# A nanobody against a bacterial helix-turn-helix protein

The target is a bacterial protein containing an HTH cro/C1-type domain, and the binder is a 123-residue nanobody.

Target sequence: MKDLNVAIDINKGMLGVINDMNELNFVDGIKTLNKLYGVTLKALARHTGINYSTLRCMCNTEDKCISNANCREAIQNLKVIYISK

Starting nanobody: QVKLEESGGGSVQAGGSLRLSCAASGHTYRILSMGWFRQVPGKEREGVARINTDDGDTWYADSVRDRFTISQDNAKNTVYLQMNSLKLEDTAIYYCTLVMAVGEDDADYVDVWGQGTQVTVSS

Co-folded model of the target and the binder:
Amino acid sequence: MKDLNVAIDINKGMLGVINDMNELNFVDGIKTLNKLYGVTLKALARHTGINYSTLRCMCNTEDKCISNANCREAIQNLKVIYISK
Amino acid sequence: QVKLEESGGGSVQAGGSLRLSCAASGHTYRILSMGWFRQVPGKEREGVARINTDDGDTWYADSVRDRFTISQDNAKNTVYLQMNSLKLEDTAIYYCTLVMAVGEDDADYVDVWGQGTQVTVSS
Repeated sequence: MKDLNVAIDINKGMLGVINDMNELNFVDGIKTLNKLYGVTLKALARHTGINYSTLRCMCNTEDKCISNANCREAIQNLKVIYISK
Repeated sequence: QVKLEESGGGSVQAGGSLRLSCAASGHTYRILSMGWFRQVPGKEREGVARINTDDGDTWYADSVRDRFTISQDNAKNTVYLQMNSLKLEDTAIYYCTLVMAVGEDDADYVDVWGQGTQVTVSS
């Protein structure tokens, strides 16, 4: 069986993290995607619309650094990218 | 073609230890991180540990924190997972994984997966 199917299974694991994200656990979700699942901060910046420096700030300071409305928008953007249709 | 070769799996009694190894070869791009996932049949694969290969920063799932340690060889294409104080719920297939940049910008990356190695913890 090809590595593509294994990669699809990994995406399912990340989907659990993304599906559980909300305004209260946003930083923990971002850190988990980056530091446990290996999604780069630059990929997260591209996919969420949050600039790279803000994401680095979140990961280094534990401060969310953006509004709840922007968190919800970022979470929705992640869902569009990683959770197809 | 990048390959990951896992070793070190096997059977052990609860409370015991195992050390998993994973060697990467054949890569043509910069490796950004390496890590371990595990899967119990019938359940979703879960992240276990990851190490950033540049600075050695490590992260663990809460379920294994303080019992498992990820490390890397100074030659850098090999990572290890030291599993101490093993519990019955640690029984799973353990997969090595790596993330590598496929260009100058880390936004474009691929992940590669090993075939998995069985770890069985018995009482």

Residues are numbered sequentially along each chain, not by an antibody scheme. Nothing here is measured: the structures are computed, and every effect on binding is a judgment from the modelled interface.

The starting design sits over the target stretch from K35 to R46. In CDR2, R50 hydrogen bonds to the backbone of target L36, D57 pairs with target K35, and W59 lies against that same lysine. In CDR3, V99 covers target G38, Y109 rests on target V39, T40 and A43, and D108 pairs with target R46. The framework adds F37 against target Y37 and a salt bridge from R45 to target D9. Each variant is built on the best design so far, called the baseline.

## 1. Position 57

The replacement is D to E at position 57 of CDR2, where the aspartate forms a salt bridge with target K35. The predicted effect on binding is favorable.

E57 keeps the salt bridge while the pose shifts, bringing binder F37 and D111 against target K12 and binder E44 against target G13. The extra methylene probably lets the charge pair survive in this new seating. E57 enters the baseline.

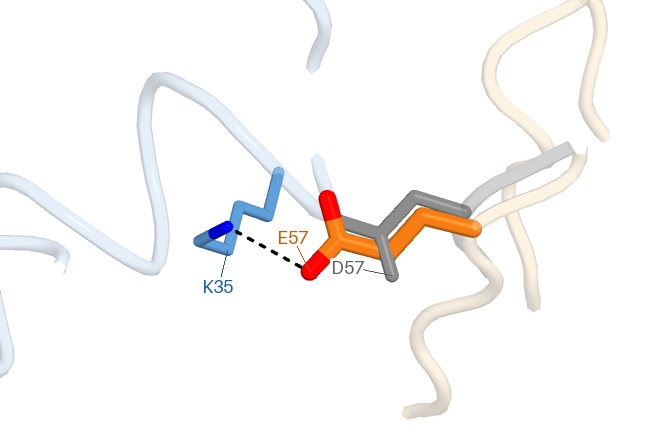
D to E at position 57 beside target K35, with the old side chain gray, the new one orange and target residues blue. Throughout, dashed lines are the polar contacts of just the one model drawn; a bond that most other predictions lack is treated as absent in the text.

## 2. Positions 106, 109 and 110

This CDR3 variant combines D to E at position 106, Y to F at position 109 and V to K at position 110. D106 touches target T40 and bonds to it through its backbone. Y109 hydrogen bonds to target D9 and rests on V39, T40 and A43, while V110 has no steady partner.

For this binder, the combination is predicted to hinder binding severely. No reliable pose emerges, so the damage cannot be assigned to one replacement, and the baseline stands.

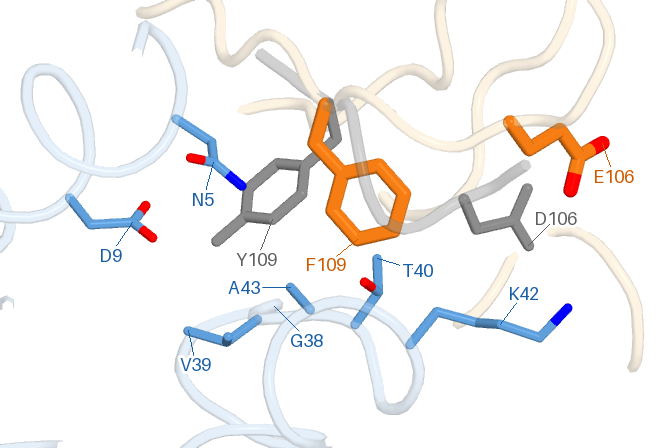
Y to F at position 109 and D to E at position 106, laid onto the earlier pose near target D9, V39, T40 and K42.

## 3. Position 109

Here Y to F at position 109 is made alone, removing the hydroxyl from the ring that bonds to target D9. The binder's modelled hold on the target is much weaker.

F109 still touches target V39 and A43, but the bond to D9 disappears, the pose shifts, and framework contacts with target K12, G13 and Y37 are lost. In this seating the hydroxyl appears to anchor the loop. Y109 stays.

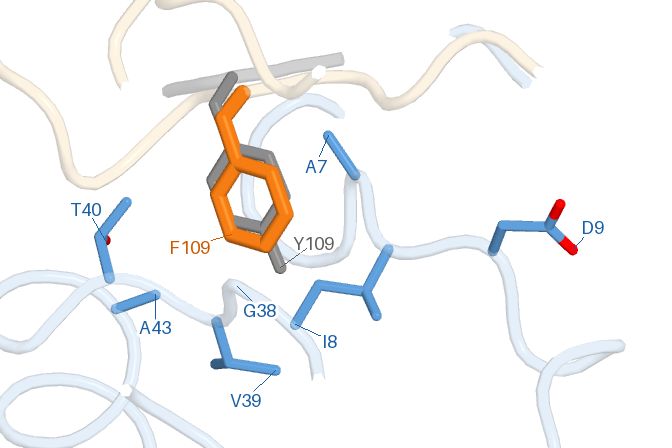
Y to F at position 109, with target D9, V39, T40 and A43.

## 4. Position 106

D to E at position 106 lengthens the acid that lies against target T40. After this replacement, the binder is expected to show a large loss in affinity relative to the baseline.

The variant finds no dependable pose. The charge is unchanged, so the longer side chain may fit this arrangement of CDR3 poorly, although the contacts do not show how. D106 stays.

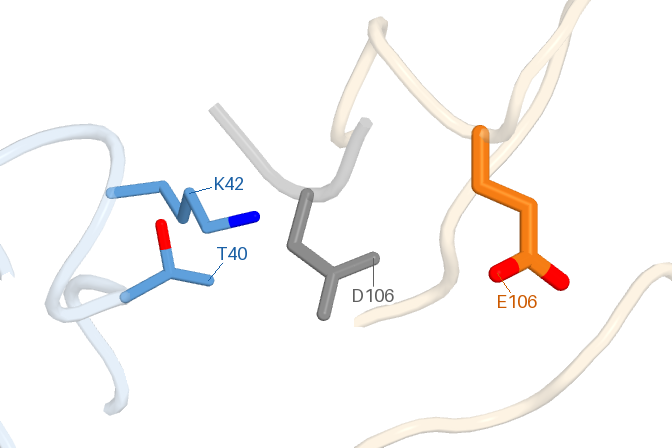
D to E at position 106, laid onto the earlier pose beside target T40 and K42.

## 5. Positions 52, 110 and 111

The replacements are N to M at position 52, V to K at position 110 and D to F at position 111. Neither N52 nor V110 has a steady contact. D111 touches target I8 and pairs with K12, but lies close to the like charge of target D9. The variant's predicted affinity, set against the baseline, comes out ahead.

The pose shifts. M52 covers target G38 and T40, and K110 lies against target D9. F111 bonds backbone to backbone with that aspartate and packs on target N11, M14 and Y37. In CDR1, L32 and S33 now reach target T40 and G38, while framework contacts with target K12 and G13 lapse. Relieving charge repulsion and covering nonpolar surface are plausible reasons for the gain, though no replacement is tested alone. All three are carried forward.

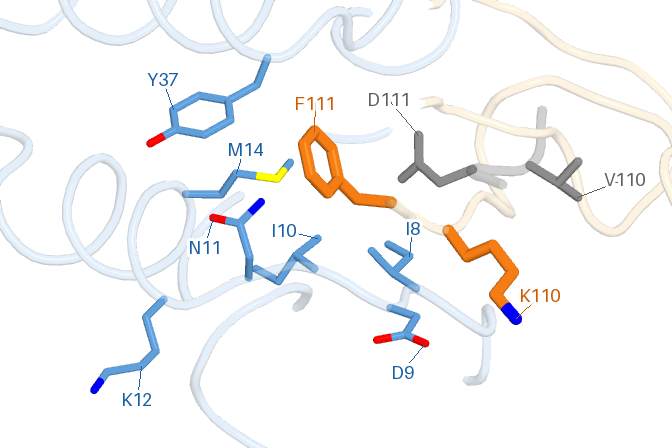
D to F at position 111 and V to K at position 110, with target D9, N11, K12, M14 and Y37.

## 6. Positions 52, 100 and 106

This variant has M to N at position 52, M to L at position 100 and D to E at position 106. M52 covers target G38 and T40, M100 has no steady partner, and D106 bonds to target T40 while touching K42 and A43. The computed grip is looser than before.

N52 and L100 make no lasting contact, and E106 keeps only a backbone bond to target T40. As the pose moves, binder S33 loses its bond to target G38, and binder Y109 its backbone bond to target A7. Thinner coverage of the target's G38 to T40 loop may be responsible. None is kept.

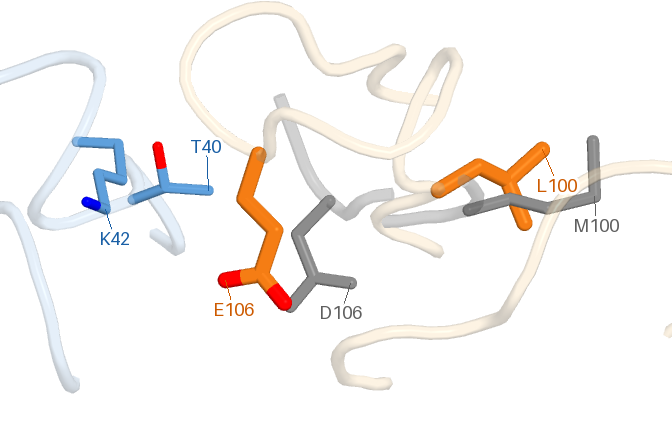
D to E at position 106 and M to L at position 100 near target T40 and K42, with the old binder laid onto the new pose.

## 7. Positions 32, 50 and 111

The replacements are L to Q at position 32, R to G at position 50 and F to L at position 111. L32 touches target T40, R50 bonds to the backbone of target L36 and lies over Y37 and G38, and F111 packs on target N11, M14 and Y37. The prediction is strongly unfavorable.

No clear pose remains. Losing the arginine and the aromatic ring together probably strips support from around target Y37. The baseline is unchanged.

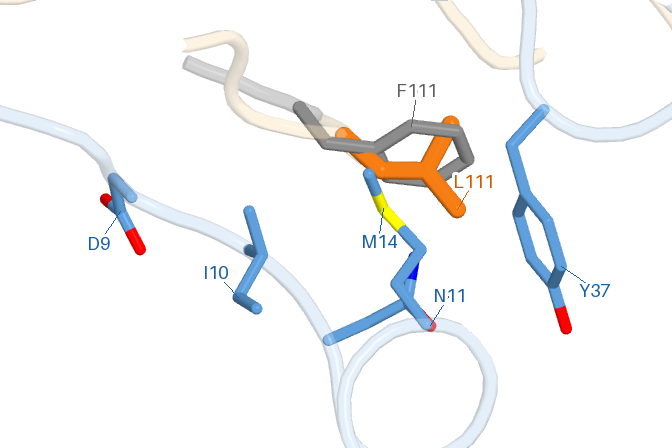
F to L at position 111, laid onto the earlier pose near target N11, M14 and Y37.

## 8. Positions 33, 99 and 109

This variant carries S to L at position 33, V to T at position 99 and Y to V at position 109. S33 bonds to the backbone of target G38, and V99 packs on that glycine. Y109 by now pairs with the target's strand at A7 and D9, sits among target I8, I10, M14, V39, A43 and H47, and hydrogen bonds to target Y82.

The set is predicted to hinder binding greatly, and the complex has no settled pose. Valine is probably too small for the tyrosine's pocket, and leucine cannot make the serine's side-chain bond. All three are dropped.

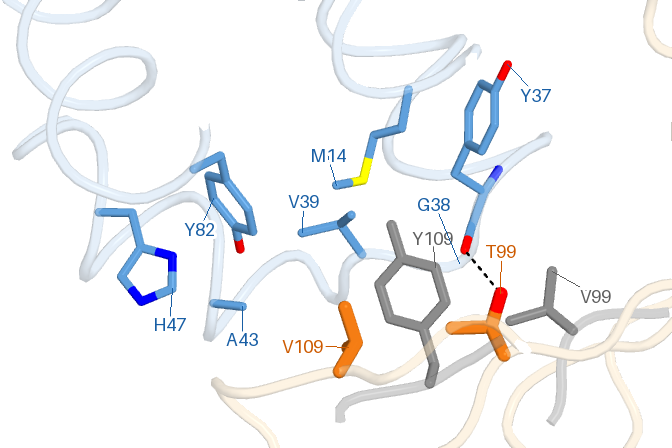
Y to V at position 109 and V to T at position 99, with target M14, G38, V39, H47 and Y82.

## 9. Positions 52, 59 and 108

The replacements are M to L at position 52, W to Y at position 59 and D to Y at position 108. M52 covers target G38 and T40, W59 lies on target K35 and L36, and D108 only grazes target V6 and A7. The variant's predicted hold is far weaker.

Y108 bonds to and packs on target R46, but L52 has no steady contact and Y59 retains only target K35. The pose shifts, and CDR1 lets go of target G38 and T40. The new contact evidently fails to repay these losses, and the baseline stands.

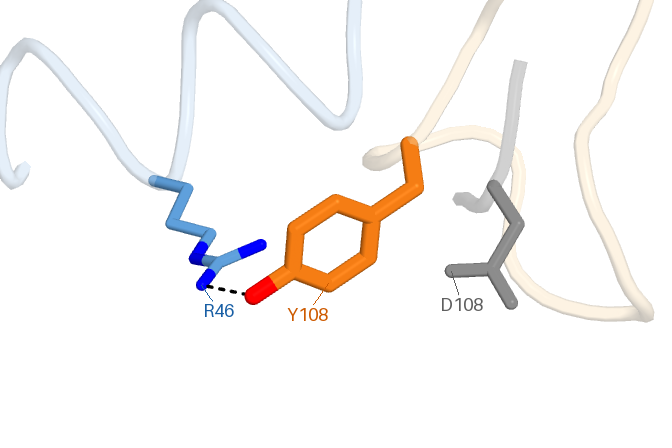
D to Y at position 108 beside target R46, with the old binder laid onto the new pose.

## 10. Positions 102, 106 and 109

This variant combines V to I at position 102, D to E at position 106 and Y to F at position 109. V102 brushes target A7, D106 bonds to target T40, and Y109 occupies its pocket with a bond to target Y82. The binder is expected to show a gain in affinity over the baseline.

I102 packs on target A7, and binder D108 gains a bond to that residue's backbone. E106 keeps the bond to target T40, and F109 keeps the strand pairing and most of the pocket without a hydroxyl. A firmer hold on the strand may explain the gain, but the credit is shared.

E106 and F109 each fared badly in variants 3 and 4, before the interface rearranged, so their value appears to depend on context. All three replacements join the baseline.

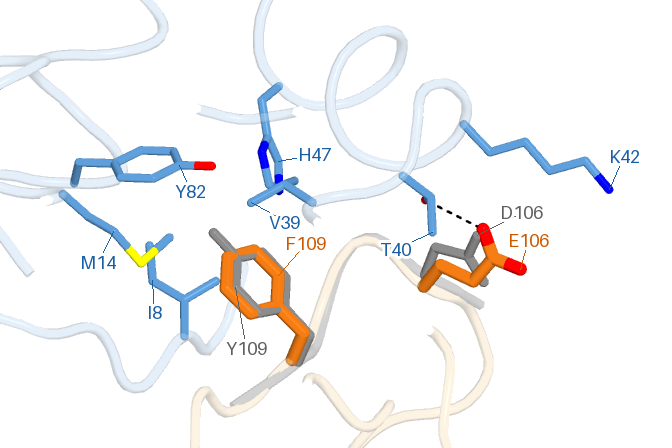
Y to F at position 109 and D to E at position 106, with target I8, M14, V39, T40, K42, H47 and Y82.

## 11. Positions 33, 105 and 108

The replacements are S to R at position 33, D to L at position 105 and D to K at position 108. S33 bonds to the backbone of target G38, D105 forms a salt bridge with target R46, and D108 bonds to the backbone of target A7. Computed affinity comes out far behind the baseline.

There is no trustworthy pose. Arginine may crowd the target's loop, and the other replacements remove negative charge from a loop that faces target K42 and R46. None is retained.

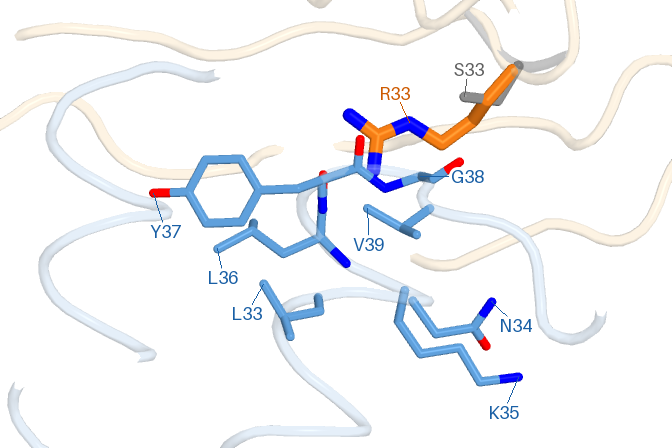
S to R at position 33, laid onto the earlier pose along target K35 to V39.

## 12. Positions 102, 107 and 109

Here the replacements are I to Y at position 102, A to Y at position 107 and F to S at position 109. I102 touches target A7, A107 lies on target R46 with a backbone bond to H47, and F109 fills the pocket. The predicted grip is much looser than before.

The model cannot place the binder with confidence. Serine would leave a largely nonpolar pocket empty, and the tyrosines may add bulk where it does not fit. The baseline stands.

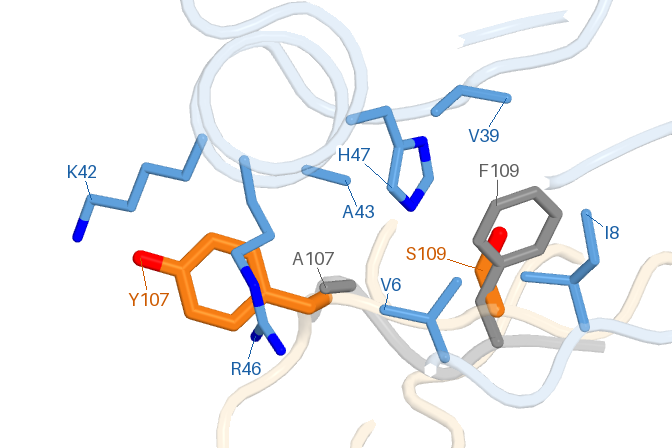
F to S at position 109 and A to Y at position 107, laid onto the earlier pose near target I8, V39, R46 and H47.

## 13. Positions 33, 102 and 111

This variant has S to G at position 33, I to V at position 102 and F to M at position 111. The old residues meet target G38, target A7 and the target patch of N11, M14 and Y37, respectively. The computed effect is very unfavorable.

No firm pose is found. Each replacement removes something, whether a hydroxyl, a methyl group or a rigid ring, and the losses may add up. The variant is set aside.

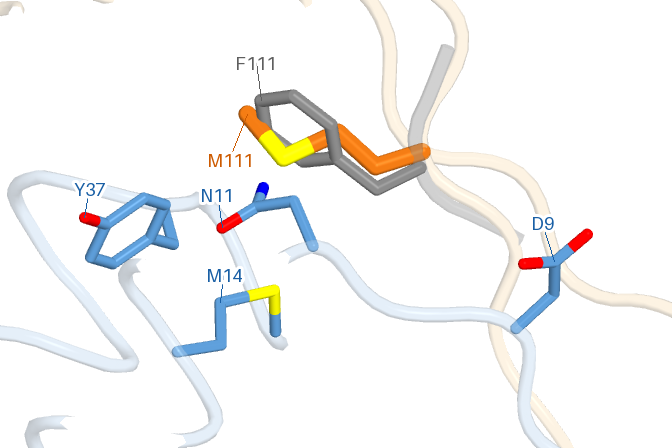
F to M at position 111, laid onto the earlier pose near target D9, N11, M14 and Y37.

## 14. Positions 102, 106 and 109

The replacements are I to V at position 102, E to P at position 106 and F to Y at position 109. I102 touches target A7, E106 bonds to target T40 and touches K42, and F109 sits in the pocket. Together they are predicted to hinder binding badly.

The pose is unresolved. V102 and Y109 coexisted in an earlier baseline, which points to proline: it removes the acid and restricts the loop's backbone. The baseline is kept.

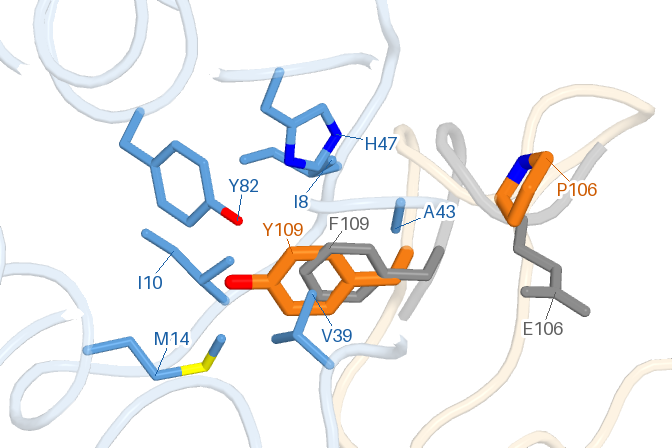
F to Y at position 109 and E to P at position 106, laid onto the earlier pose near target I8, M14, V39, H47 and Y82.

## 15. Positions 50, 59 and 107

This variant carries R to M at position 50, W to N at position 59 and A to I at position 107. R50 and W59 together cover target K35 to G38, and A107 sits against target R46 and H47. The modelled hold is far weaker.

No convincing pose results. Methionine cannot make the arginine's bond to the backbone of target L36, and asparagine offers little of tryptophan's surface, so CDR2 probably loses its footing. None is adopted.

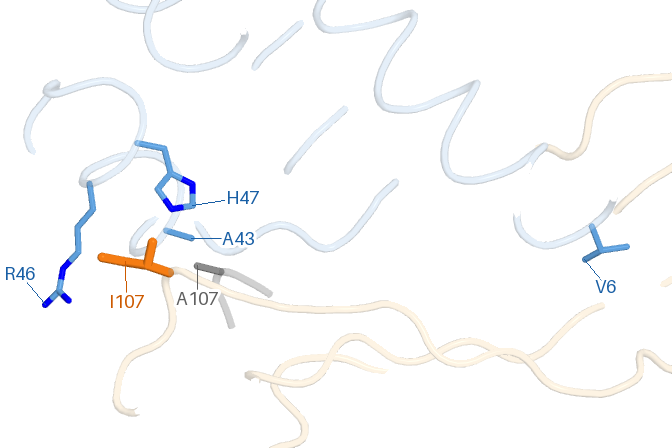
A to I at position 107, with target V6, A43, R46 and H47.

## 16. Positions 107, 110 and 111

The replacements are A to Y at position 107, K to R at position 110 and F to V at position 111. A107 touches target R46, K110 lies on target D9, and F111 bonds to that aspartate's backbone while covering target N11, M14 and Y37. The binder is expected to show a large loss in affinity.

Y107 keeps the alanine's contacts and adds target K42. However, R110 has no steady partner, V111 only skims target D9, and binder S33 and M52 lose the target's G38 loop. The vacated aromatic site is a likely cause. The baseline stands.

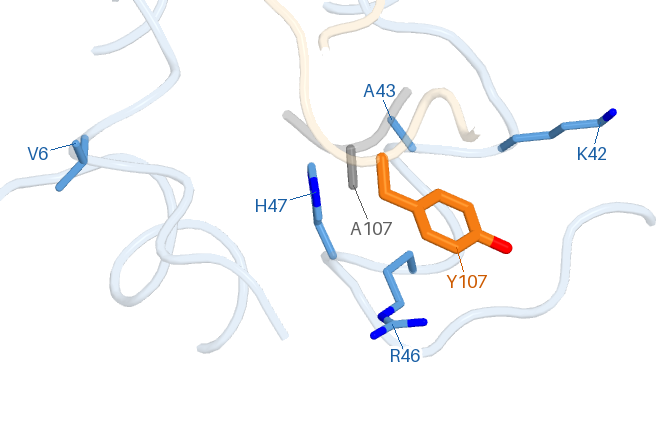
A to Y at position 107, with target K42, A43, R46 and H47.

## 17. Positions 32, 99 and 109

Here the replacements are L to G at position 32, V to S at position 99 and F to V at position 109. L32 packs on target T40, V99 on target G38, and F109 in the pocket. Predicted affinity comes out far behind the baseline.

The variant has no well-defined pose. Every replacement reduces nonpolar surface, probably leaving too little to enclose target G38 to T40. All are discarded.

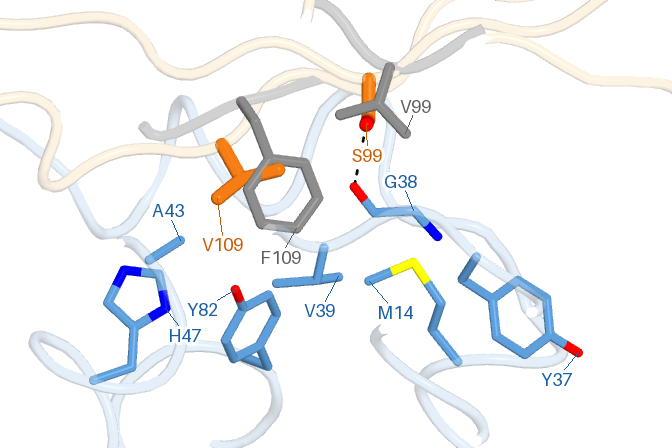
F to V at position 109 and V to S at position 99, with target M14, G38, V39, H47 and Y82.

## 18. Position 109

F to Y at position 109 adds a hydroxyl to the ring lying among target I8, I10, M14, V39, H47 and Y82. The computed grip is much looser than before.

Y109 bonds to target Y82, but loses target I8 and I10 and the backbone pairing with A7 and D9. Binder I102 and D108 also release target A7. Tyrosine supported this pairing alongside V102 and D106, so the hydroxyl seems to pull the loop out of register only in its present setting. F109 stays.

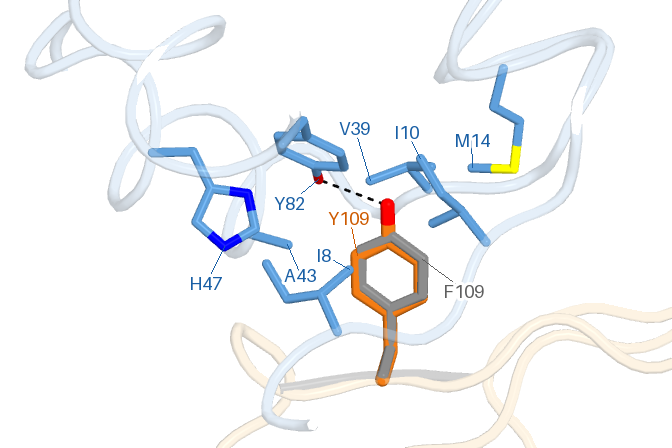
F to Y at position 109, with target I8, I10, M14, V39, H47 and Y82.

## What the predictions favor

The best design is variant 10, which carries M52, E57, I102, E106, F109, K110 and F111. Its interface is modelled with confidence, and its predicted binding is far better than that of the start.

Final nanobody: QVKLEESGGGSVQAGGSLRLSCAASGHTYRILSMGWFRQVPGKEREGVARIMTDDGETWYADSVRDRFTISQDNAKNTVYLQMNSLKLEDTAIYYCTLVMAIGEDEADFKFVWGQGTQVTVSS

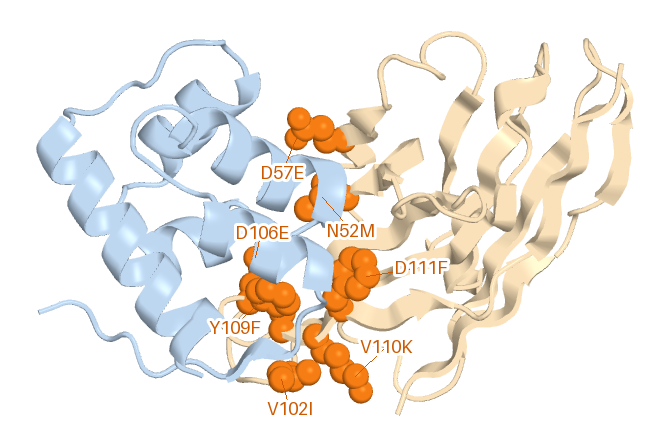
The final complex, with the target pale blue, the binder pale orange and side chains that differ from the start as orange spheres.

The predictions favor a CDR3 that pairs backbone to backbone with the target's A7 to D9 strand and presents two aromatic rings. Position 109 fills the pocket of target I8, I10, M14, V39, H47 and Y82, with phenylalanine preferred in the final loop. Phenylalanine at 111 covers target N11, M14 and Y37. Beside them, I102 and D108 hold target A7, and K110 lies on target D9.

Around target L36 to T40, the favored binder supplies nonpolar cover from L32, M52, W59 and V99, and hydrogen bonds to the target's backbone from S33 and R50. Acids suit the basic rim, with binder E57 at target K35, D105 at R46 and E106 near K42. Most of these preferences rest on combined replacements and are less certain than the one at 109.

The predictions argue against small side chains at 109 or 111, an acid at 111 beside target D9, proline at 106, and loss of the bonding groups at 33 and 50. They also caution against assuming that a conservative replacement is safe, since one hydroxyl at 109 is favored in one setting and costly in another.